Designing a minibinder against a RelE/ParE family toxin

The target is a bacterial toxin of the RelE/ParE family, from a type II toxin-antitoxin system in Pseudomonadota, and the sequence used may be a single domain of it. The site spans two helices and a neighboring strand, and mixes hydrophobic side chains with arginines. Everything said here about structures and binding comes from computed predictions, not from measurements.

Target sequence: MESKHSWPVIWTPRAHAEYLSAVRYIAAERPAIAIEQGNLVRQAAGGLADYPRVGRPGRRRGTRELVVPGTPLIVVYRIQEQEARQIQIIRFLHGAQ

Starting minibinder, 89 residues long: MSREERAKKRLLEILKKIRNRGPSDGASPEVEGAYISLAYHAIAAEYDPNLREAYAEALEEAIEVLEKLEKGEKLPEFLIDEFEELVRR

Predicted starting complex, target first:
């Protein structure tokens, strides 16, 4: 465990809104699945604090994409190293749009 | 008063105290994780009443995480707003 090198992880307001929209989409048909998949999102996004480069390079320059294992959900983020050292989650996408 | 209503009231009290500390630019992974958990429990419980006990538990978890911040740690204002919205469901 790399306890001294954890990155702060923030979510932009847009990413928060997209996350809530994805959860509502899932929960409207399968409420218990929304909980299960939301827990997987919590684990995957939390893991970025310790492993910021686990996602693949994103479609836009300077972004990375983490597919949440076992789900169609995608976390789009960037690693900021200047001014504020942090992981910034900028988008949250459901693959079955 | 129900478990859920007591937790909602307590969490709103904590959020008011944190807002009075002024804003910050970010939150810890623990706070973001508590938000993520509260969100999916709140929304799932809207669609399935059998999940409201799990939502009450998620409210209590958020209280536990945020009480650590009573030592002066600050949160972004939009995140406080988002927590409050989830409590009001």
């Amino acid at each position: 465990m790399e306890s001294k090198h954890s990155w702060p992880v923030i979510w932009t307001p847009r990413a928060h809104a997209e996350y809530l929209s994805a959860v509502r989409y899932i929960a409207a048909e399968r409420p218990a699945i929304a909980i299960e998949q939301g827990n997987l999102v919590r684990q995957a996004a939390g893991g970025l604090a310790d492993y910021p480069r686990v996602g693949r390079p994103g479609r836009r320059r300077g972004t990375r994409e983490l597919v949440v294992p076992g789900t169609p959900l995608i976390v789009v983020y960037r690693i900021q190293e200047q001014e504020a050292r942090q992981i910034q989650i900028i988008r949250f996408l459901h693959g079955a749009q | 008063m129900s478990r859920e209503e007591r937790a909602k009231k307590r969490l709103l009290e904590i959020l008011k105290k944190i807002r009075n500390r002024g804003p910050s630019d970010g939150a810890s992974p623990e706070v973001e994780g508590a938000y993520i958990s509260l969100a999916y429990h709140a929304i799932a419980a809207e669609y399935d009443p059998n999940l409201r006990e799990a939502y009450a538990e998620a409210l209590e978890e958020a209280i536990e995480v945020l009480e650590k911040l009573e030592k002066g740690e600050k949160l972004p204002e939009f995140l406080i707003d988002e927590f409050e919205e989830l409590v009001r469901r």

The binder meets the target mainly through its second helix. At one end, binder Glu32 rests on target Trp11 and hydrogen bonds to its backbone. In the middle, binder Ile36 lies against target Trp11, Tyr19 and Arg42, and binder Tyr40 against target Val23, Ile35, Gly38 and Asn39. Farther along, binder Ile43, Ala44 and Tyr47 cover a stretch of the target that includes Val23, Ala27 and Pro31. Each design below is made from the incumbent, the best design up to that point, and compared with it.

The first design carries N20E and is predicted to leave binding about the same. Position 20 is in the binder's first helix, where neither asparagine nor glutamate keeps up a contact with the target. The added charge apparently has nothing to act on, and the starting design remains the incumbent.

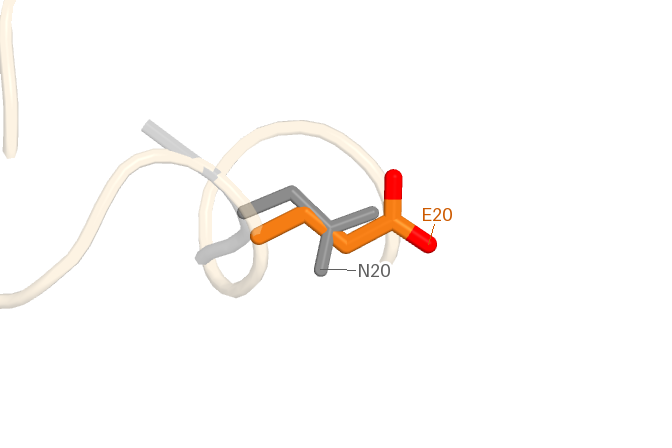
N20E, with no target residue near enough to draw; in the close-ups the old side chain is gray, the new one orange and target residues blue. Each close-up shows one of several predicted models, with close polar atoms joined by dashes; the text goes by what most predictions agree on, which may be fewer bonds.

Pairing E32L with S37E is predicted to impair binding severely. No reliable pose emerges, so only the old contacts can guide an explanation. Leucine at binder position 32 has no side-chain oxygen to accept a hydrogen bond from the backbone of target Trp11. Binder Ser37 lies against target Arg42, where a glutamate might offer a salt bridge but also needs more room. Either mutation could be responsible, and both are dropped.

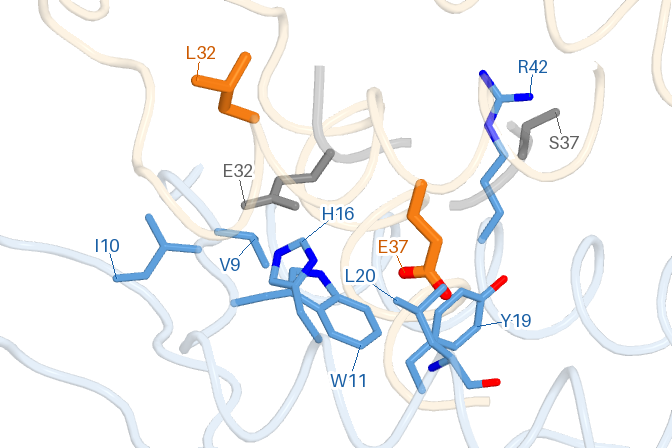
E32L and S37E, overlaid on the earlier pose, with target Trp11, His16, Tyr19 and Arg42 among the residues drawn.

K17E together with F78H is predicted to improve binding. Position 17, in the binder's first helix, has no lasting target contact before or after. In the fourth helix, Phe78 lies against target Pro13 and His16, while the smaller, more polar histidine keeps only Pro13. Elsewhere, binder Pro29 gains contact with target Pro8, and binder Tyr40 forms a hydrogen bond to target Asn39. The binder may be settling a little differently, though the gain cannot be assigned to either mutation. This design becomes the incumbent.

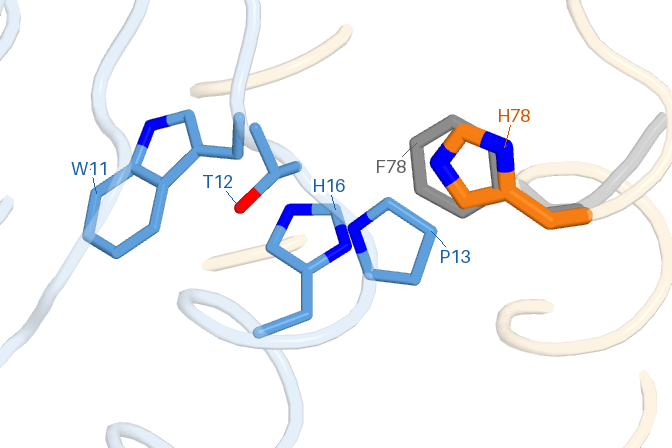
F78H beside target Trp11, Thr12, Pro13 and His16.

With E32P and Y47L, the design is predicted to impair binding greatly, and its placement on the target becomes uncertain. In the incumbent, binder Glu32 hydrogen bonds to target His16 as well as to the Trp11 backbone. A proline side chain can do neither, and may also distort the helix. Binder Tyr47 spreads over target Arg24, Ala27, Ala28 and Pro31, a surface that leucine would probably cover less fully. Neither mutation is kept.

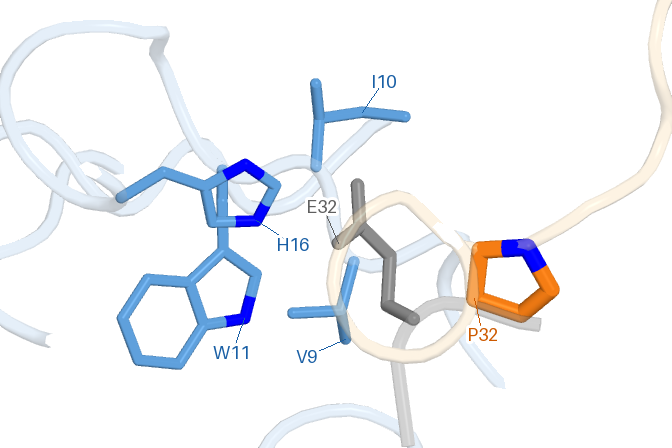
E32P, overlaid on the earlier pose, near target Val9, Ile10, Trp11 and His16.

Y35F on its own is predicted to impair binding sharply, leaving no dependable pose. Tyr35, in the binder's second helix, rests against target His16, and phenylalanine retains the ring while giving up only the hydroxyl. That contact does not explain so large an effect. The hydroxyl may matter to the binder's own structure or to the polar surroundings of the histidine. Tyrosine stays.

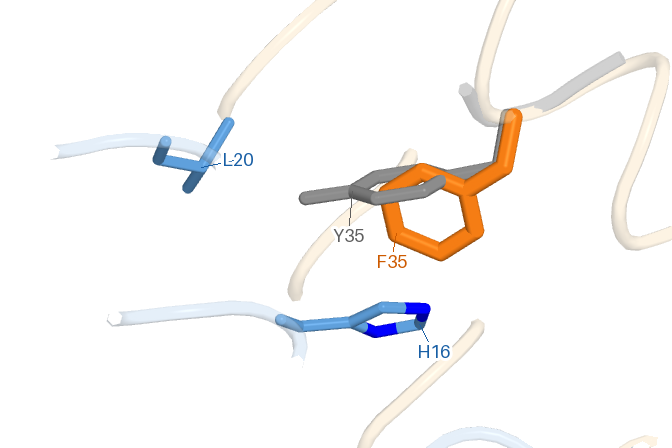
Y35F, overlaid on the earlier pose, next to target His16 and Leu20.

A design combining A44R and H78D is predicted to impair binding heavily, and the complex cannot be modelled with confidence. Binder Ala44 sits against target Pro31 and Ile35, a hydrophobic spot that seems ill suited to a long, charged arginine. At binder position 78, aspartate replaces the ring that touches target Pro13 with a short, charged group. Both are plausible causes, and the incumbent stands.

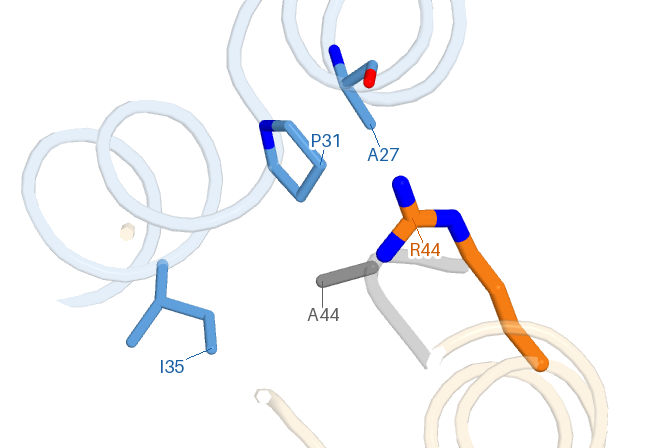
A44R, overlaid on the earlier pose, facing target Ala27, Pro31 and Ile35.

The mutations I43M and D48F are together predicted to impair binding by a wide margin. Binder Ile43 fits against target Leu20, Val23 and Arg24, and methionine, though also hydrophobic, is unbranched and more flexible. Binder Asp48 touches target Pro31 from the loop after the second helix, where a bulky phenylalanine could crowd the target or disturb the turn. Without a trustworthy new pose these remain guesses, and the pair is discarded.

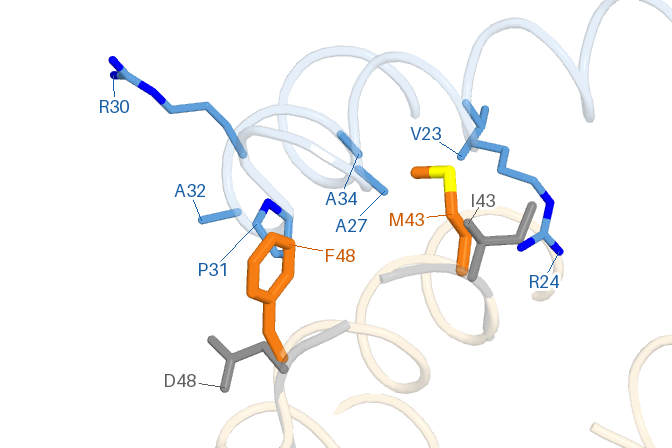
I43M and D48F, overlaid on the earlier pose, with target Val23, Arg24, Ala27 and Pro31 among their neighbors.

Next, E32M accompanies I43M, and the pair is predicted to impair binding severely. Again no clear pose is found. Methionine is roughly as long as binder Glu32 but is a poor substitute for its hydrogen bonds to target Trp11 and His16. Because I43M has only appeared alongside another mutation, its own effect on the contact with target Leu20, Val23 and Arg24 is unknown. The incumbent is unchanged.

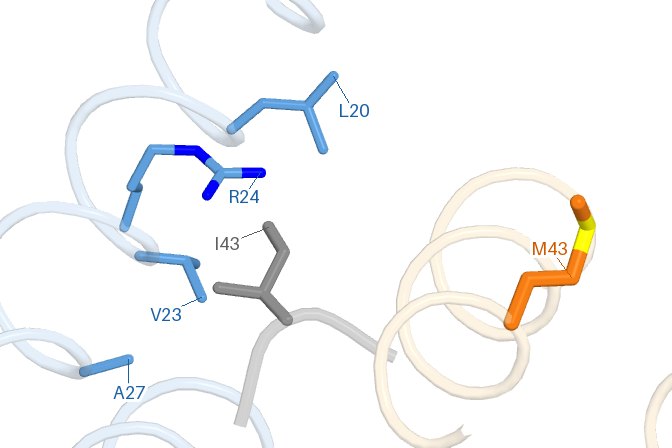
I43M, overlaid on the earlier pose, against target Leu20, Val23, Arg24 and Ala27.

The single mutation L79K is predicted to impair binding greatly. Leu79, in the binder's fourth helix, only grazes target His16, and lysine makes no persistent contact. So faint an interaction hardly accounts for the result. One possibility is that the leucine helps hold the binder's helices together, a job a charged side chain would do poorly. Leucine is retained.

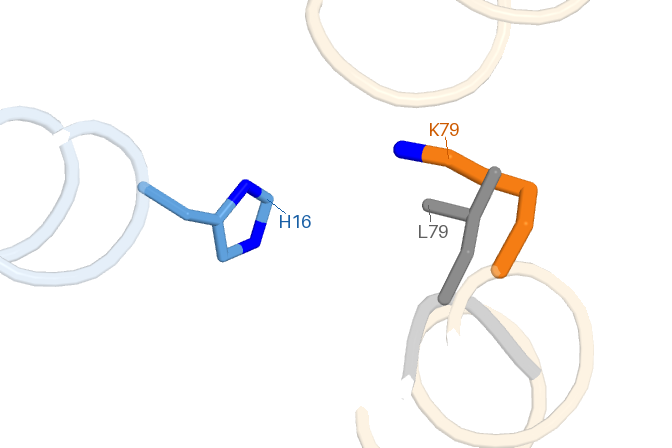
L79K near target His16.

Introducing I43Q and Y47K is predicted to impair binding drastically, with no convincing pose. Binder Ile43 and Tyr47 lie one helical turn apart and together cover target Leu20, Val23, Arg24, Ala27, Ala28 and Pro31. Glutamine and lysine put polar groups on this mostly nonpolar surface, and the lysine brings a positive charge toward target Arg24. The patch probably prefers hydrophobic partners, although the two effects cannot be separated. Both mutations are set aside.

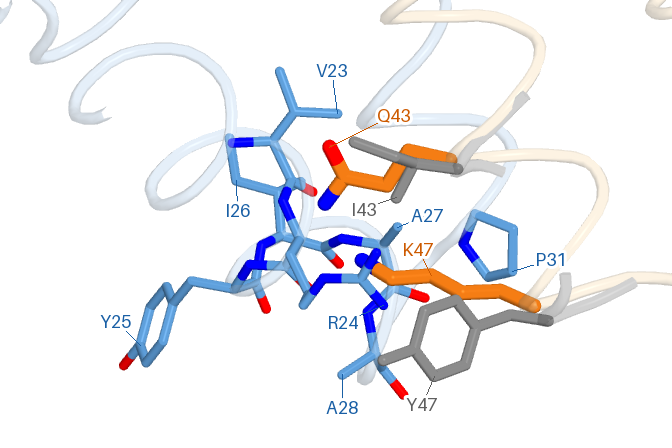
I43Q and Y47K, overlaid on the earlier pose, along the target from Val23 to Ala28 and at Pro31.

R89D is predicted to make little difference to binding. Arg89, at the binder's C-terminus, lies near the equally positive target Arg24. Aspartate removes that pairing but forms no stable contact in its place. Repulsion at an exposed chain end may simply cost little, and the incumbent keeps its place.

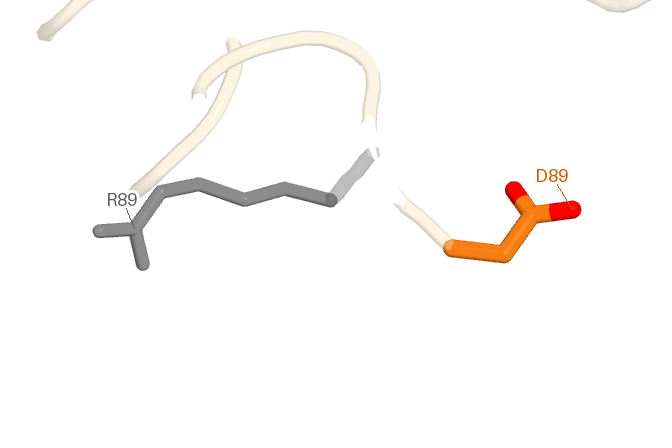
R89D, with the old binder superimposed on the new pose and no target residue near enough to draw.

A design with I36Q and H78Q is predicted to leave binding essentially unchanged. Binder Gln36 keeps isoleucine's contacts with target Tyr19 and Arg42, including the backbone hydrogen bond to Tyr19. It loses Trp11 but gains a hydrogen bond to the Arg42 backbone. Binder Gln78 touches target Pro13, as histidine does. Elsewhere, binder Ala27 forms a backbone-to-backbone hydrogen bond with target Val9, and binder Pro29 moves from target Pro8 to Gly46. Binder Glu32 loses its bond to the target Trp11 backbone, and binder Tyr40 loses target Val23. Gains and losses appear to cancel, and the mutations are not carried forward.

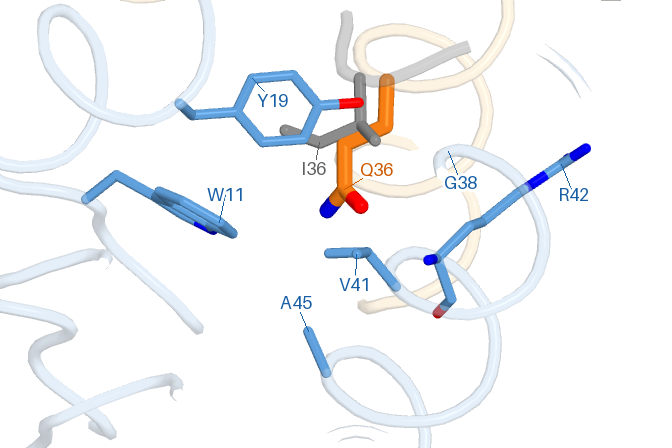
I36Q among target Trp11, Tyr19, Gly38, Val41, Arg42 and Ala45.

P29E combined with R89K is predicted to improve binding. Near the start of the binder's second helix, Pro29 touches target Pro8, whereas glutamate lies against target Val9 and Gly46. It forms no salt bridge, so any benefit may come from its longer reach or a freer backbone. Binder Lys89 remains a positive charge near target Arg24. The contacts change more at position 29, but neither mutation is tested alone. Both enter the new incumbent.

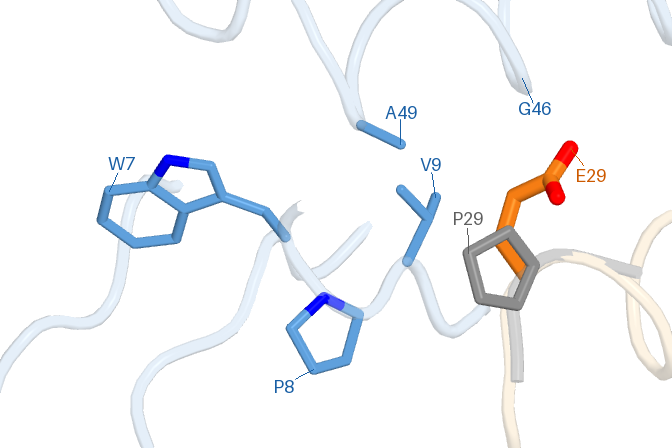
P29E with target Trp7, Pro8, Val9, Gly46 and Ala49.

E32I, with no accompanying mutation, is predicted to impair binding severely, and no pose can be trusted. The incumbent's Glu32 rests on target Ile10 and Trp11 and hydrogen bonds to the Trp11 backbone and His16. Isoleucine offers hydrophobic surface but neither bond. This shows that replacing Glu32 is enough to produce a large predicted loss, so the glutamate stays.

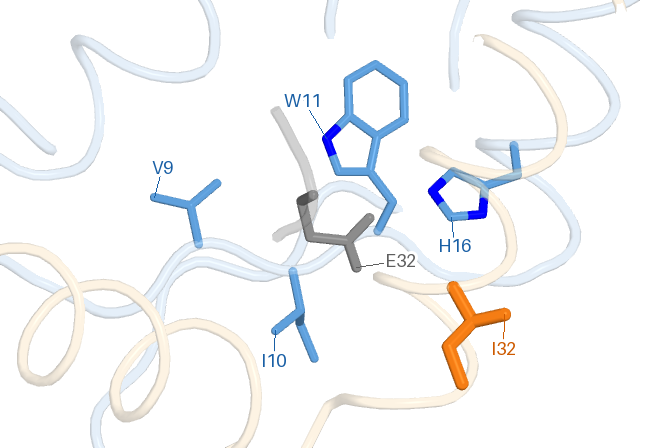
E32I, overlaid on the earlier pose, beside target Val9, Ile10, Trp11 and His16.

Shortening the same residue with E32D is predicted to impair binding greatly. Aspartate keeps the negative charge, but it only brushes target Val9 and Trp11, and the hydrogen bonds to target Trp11 and His16 are gone. Taken with the other substitutions here, this suggests that the site needs both a carboxylate and the length to deliver it. Glu32 is kept.

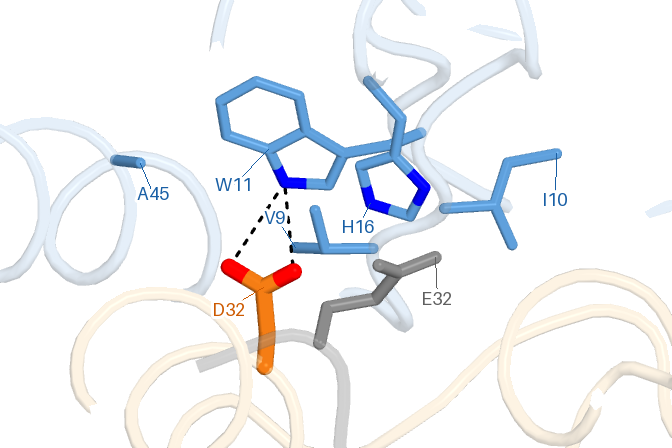
E32D near target Val9, Ile10, Trp11, His16 and Ala45.

Y40A is predicted to improve binding. Binder Tyr40 presses against target Val23, Ile35, Gly38 and Asn39 and hydrogen bonds to Asn39. Alanine gives up that bond and makes only light contact with target Tyr19, Val23, Ala34, Ile35 and Gly38, while binder Ile36 newly reaches target Val41. A reasonable inference is that tyrosine is too bulky here and that a small nonpolar residue lets the helix seat better. A residue with many contacts can still be a poor fit. This design becomes the incumbent.

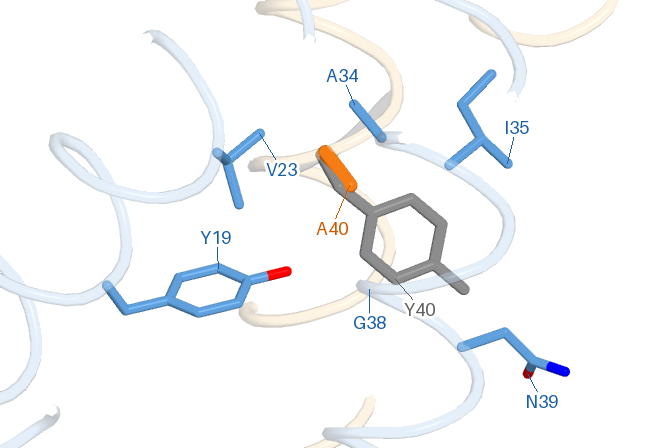
Y40A facing target Tyr19, Val23, Ala34, Ile35, Gly38 and Asn39.

Adding D25E and A40E is predicted to impair binding strongly. Asp25, in a binder loop, skims target Ile10 and Gln86, and glutamate loses even that. Binder Glu40 lies against target Tyr19 and Gly38, hydrogen bonds to Tyr19 and forms a salt bridge with Arg42. However, the binder shifts, losing the hydrogen bonds from its Glu32 to the target Trp11 backbone, from its Gly33 backbone to target Arg42, and from its Ile36 backbone to target Tyr19. The new polar contacts may come at the cost of the established ones, though D25E could contribute. Neither mutation is kept.

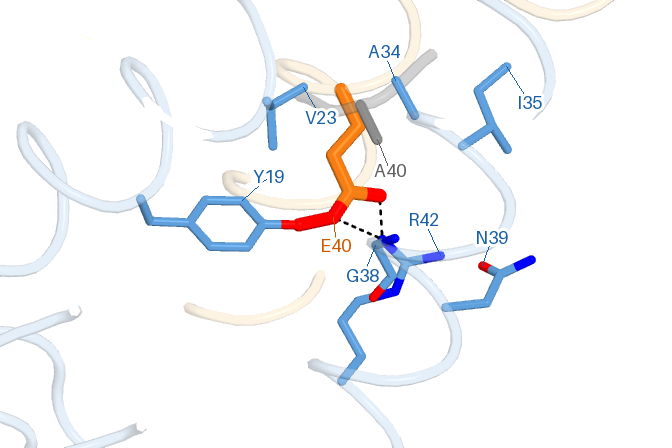
A40E with target Tyr19, Gly38 and Arg42 among the surrounding residues.

The mutation A44L is predicted to impair binding by a large amount. Leucine keeps alanine's contacts with target Pro31 and Ile35 and adds Ala27 and Ala34. Meanwhile binder Tyr47 loses target Arg24 and Pro31, and binder Ile36 loses target Val41. The larger side chain probably props the helix away from the target, a reading that also fits the design containing A44R. Alanine remains.

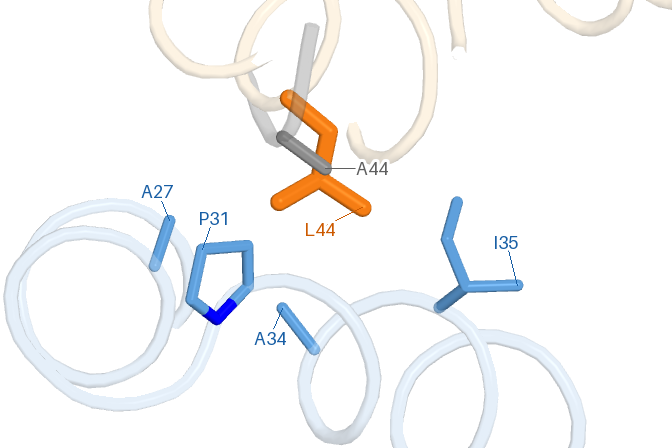
A44L against target Ala27, Pro31, Ala34 and Ile35.

The best design overall is the incumbent carrying K17E, P29E, Y40A, H78 from the mutation F78H, and R89K. It is predicted to bind far better than the starting design, and its interface is modelled with confidence. In that model, binder Glu29 lies against target Val9 and Ala49, binder Glu46 forms a salt bridge with target Arg24, and binder Glu82 hydrogen bonds to target His16.

Final sequence: MSREERAKKRLLEILKEIRNRGPSDGASEEVEGAYISLAAHAIAAEYDPNLREAYAEALEEAIEVLEKLEKGEKLPEHLIDEFEELVRK

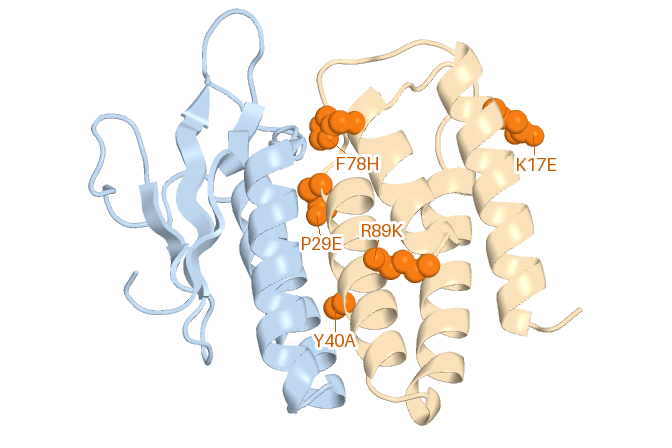
The final complex, with the target in pale blue, the binder in pale orange and the side chains that differ from the start as orange spheres.

Against this target, the predictions favor a closely seated helix with a glutamate at binder position 32, long enough to reach the target's Trp11 backbone and His16. They favor keeping Tyr35 against target His16, and preserving the binder's backbone hydrogen bonds from positions 33 and 36 to target Arg42 and Tyr19. Position 36 is served by isoleucine and appears to tolerate glutamine. At binder positions 40 and 44, which face the target around Gly38, Ile35 and Pro31, they favor alanine. Hydrophobic Ile43 and aromatic Tyr47 suit the target surface from Leu20 to Pro31, although that evidence comes from paired mutations, as does the support for binder Glu29 and His78. Charge changes at binder positions 20 and 89 matter little. The predictions argue against shortening Glu32 or making it nonpolar, adding bulk at 40 or 44, putting lysine in place of Leu79, and gaining a new contact at the price of the helix's existing fit.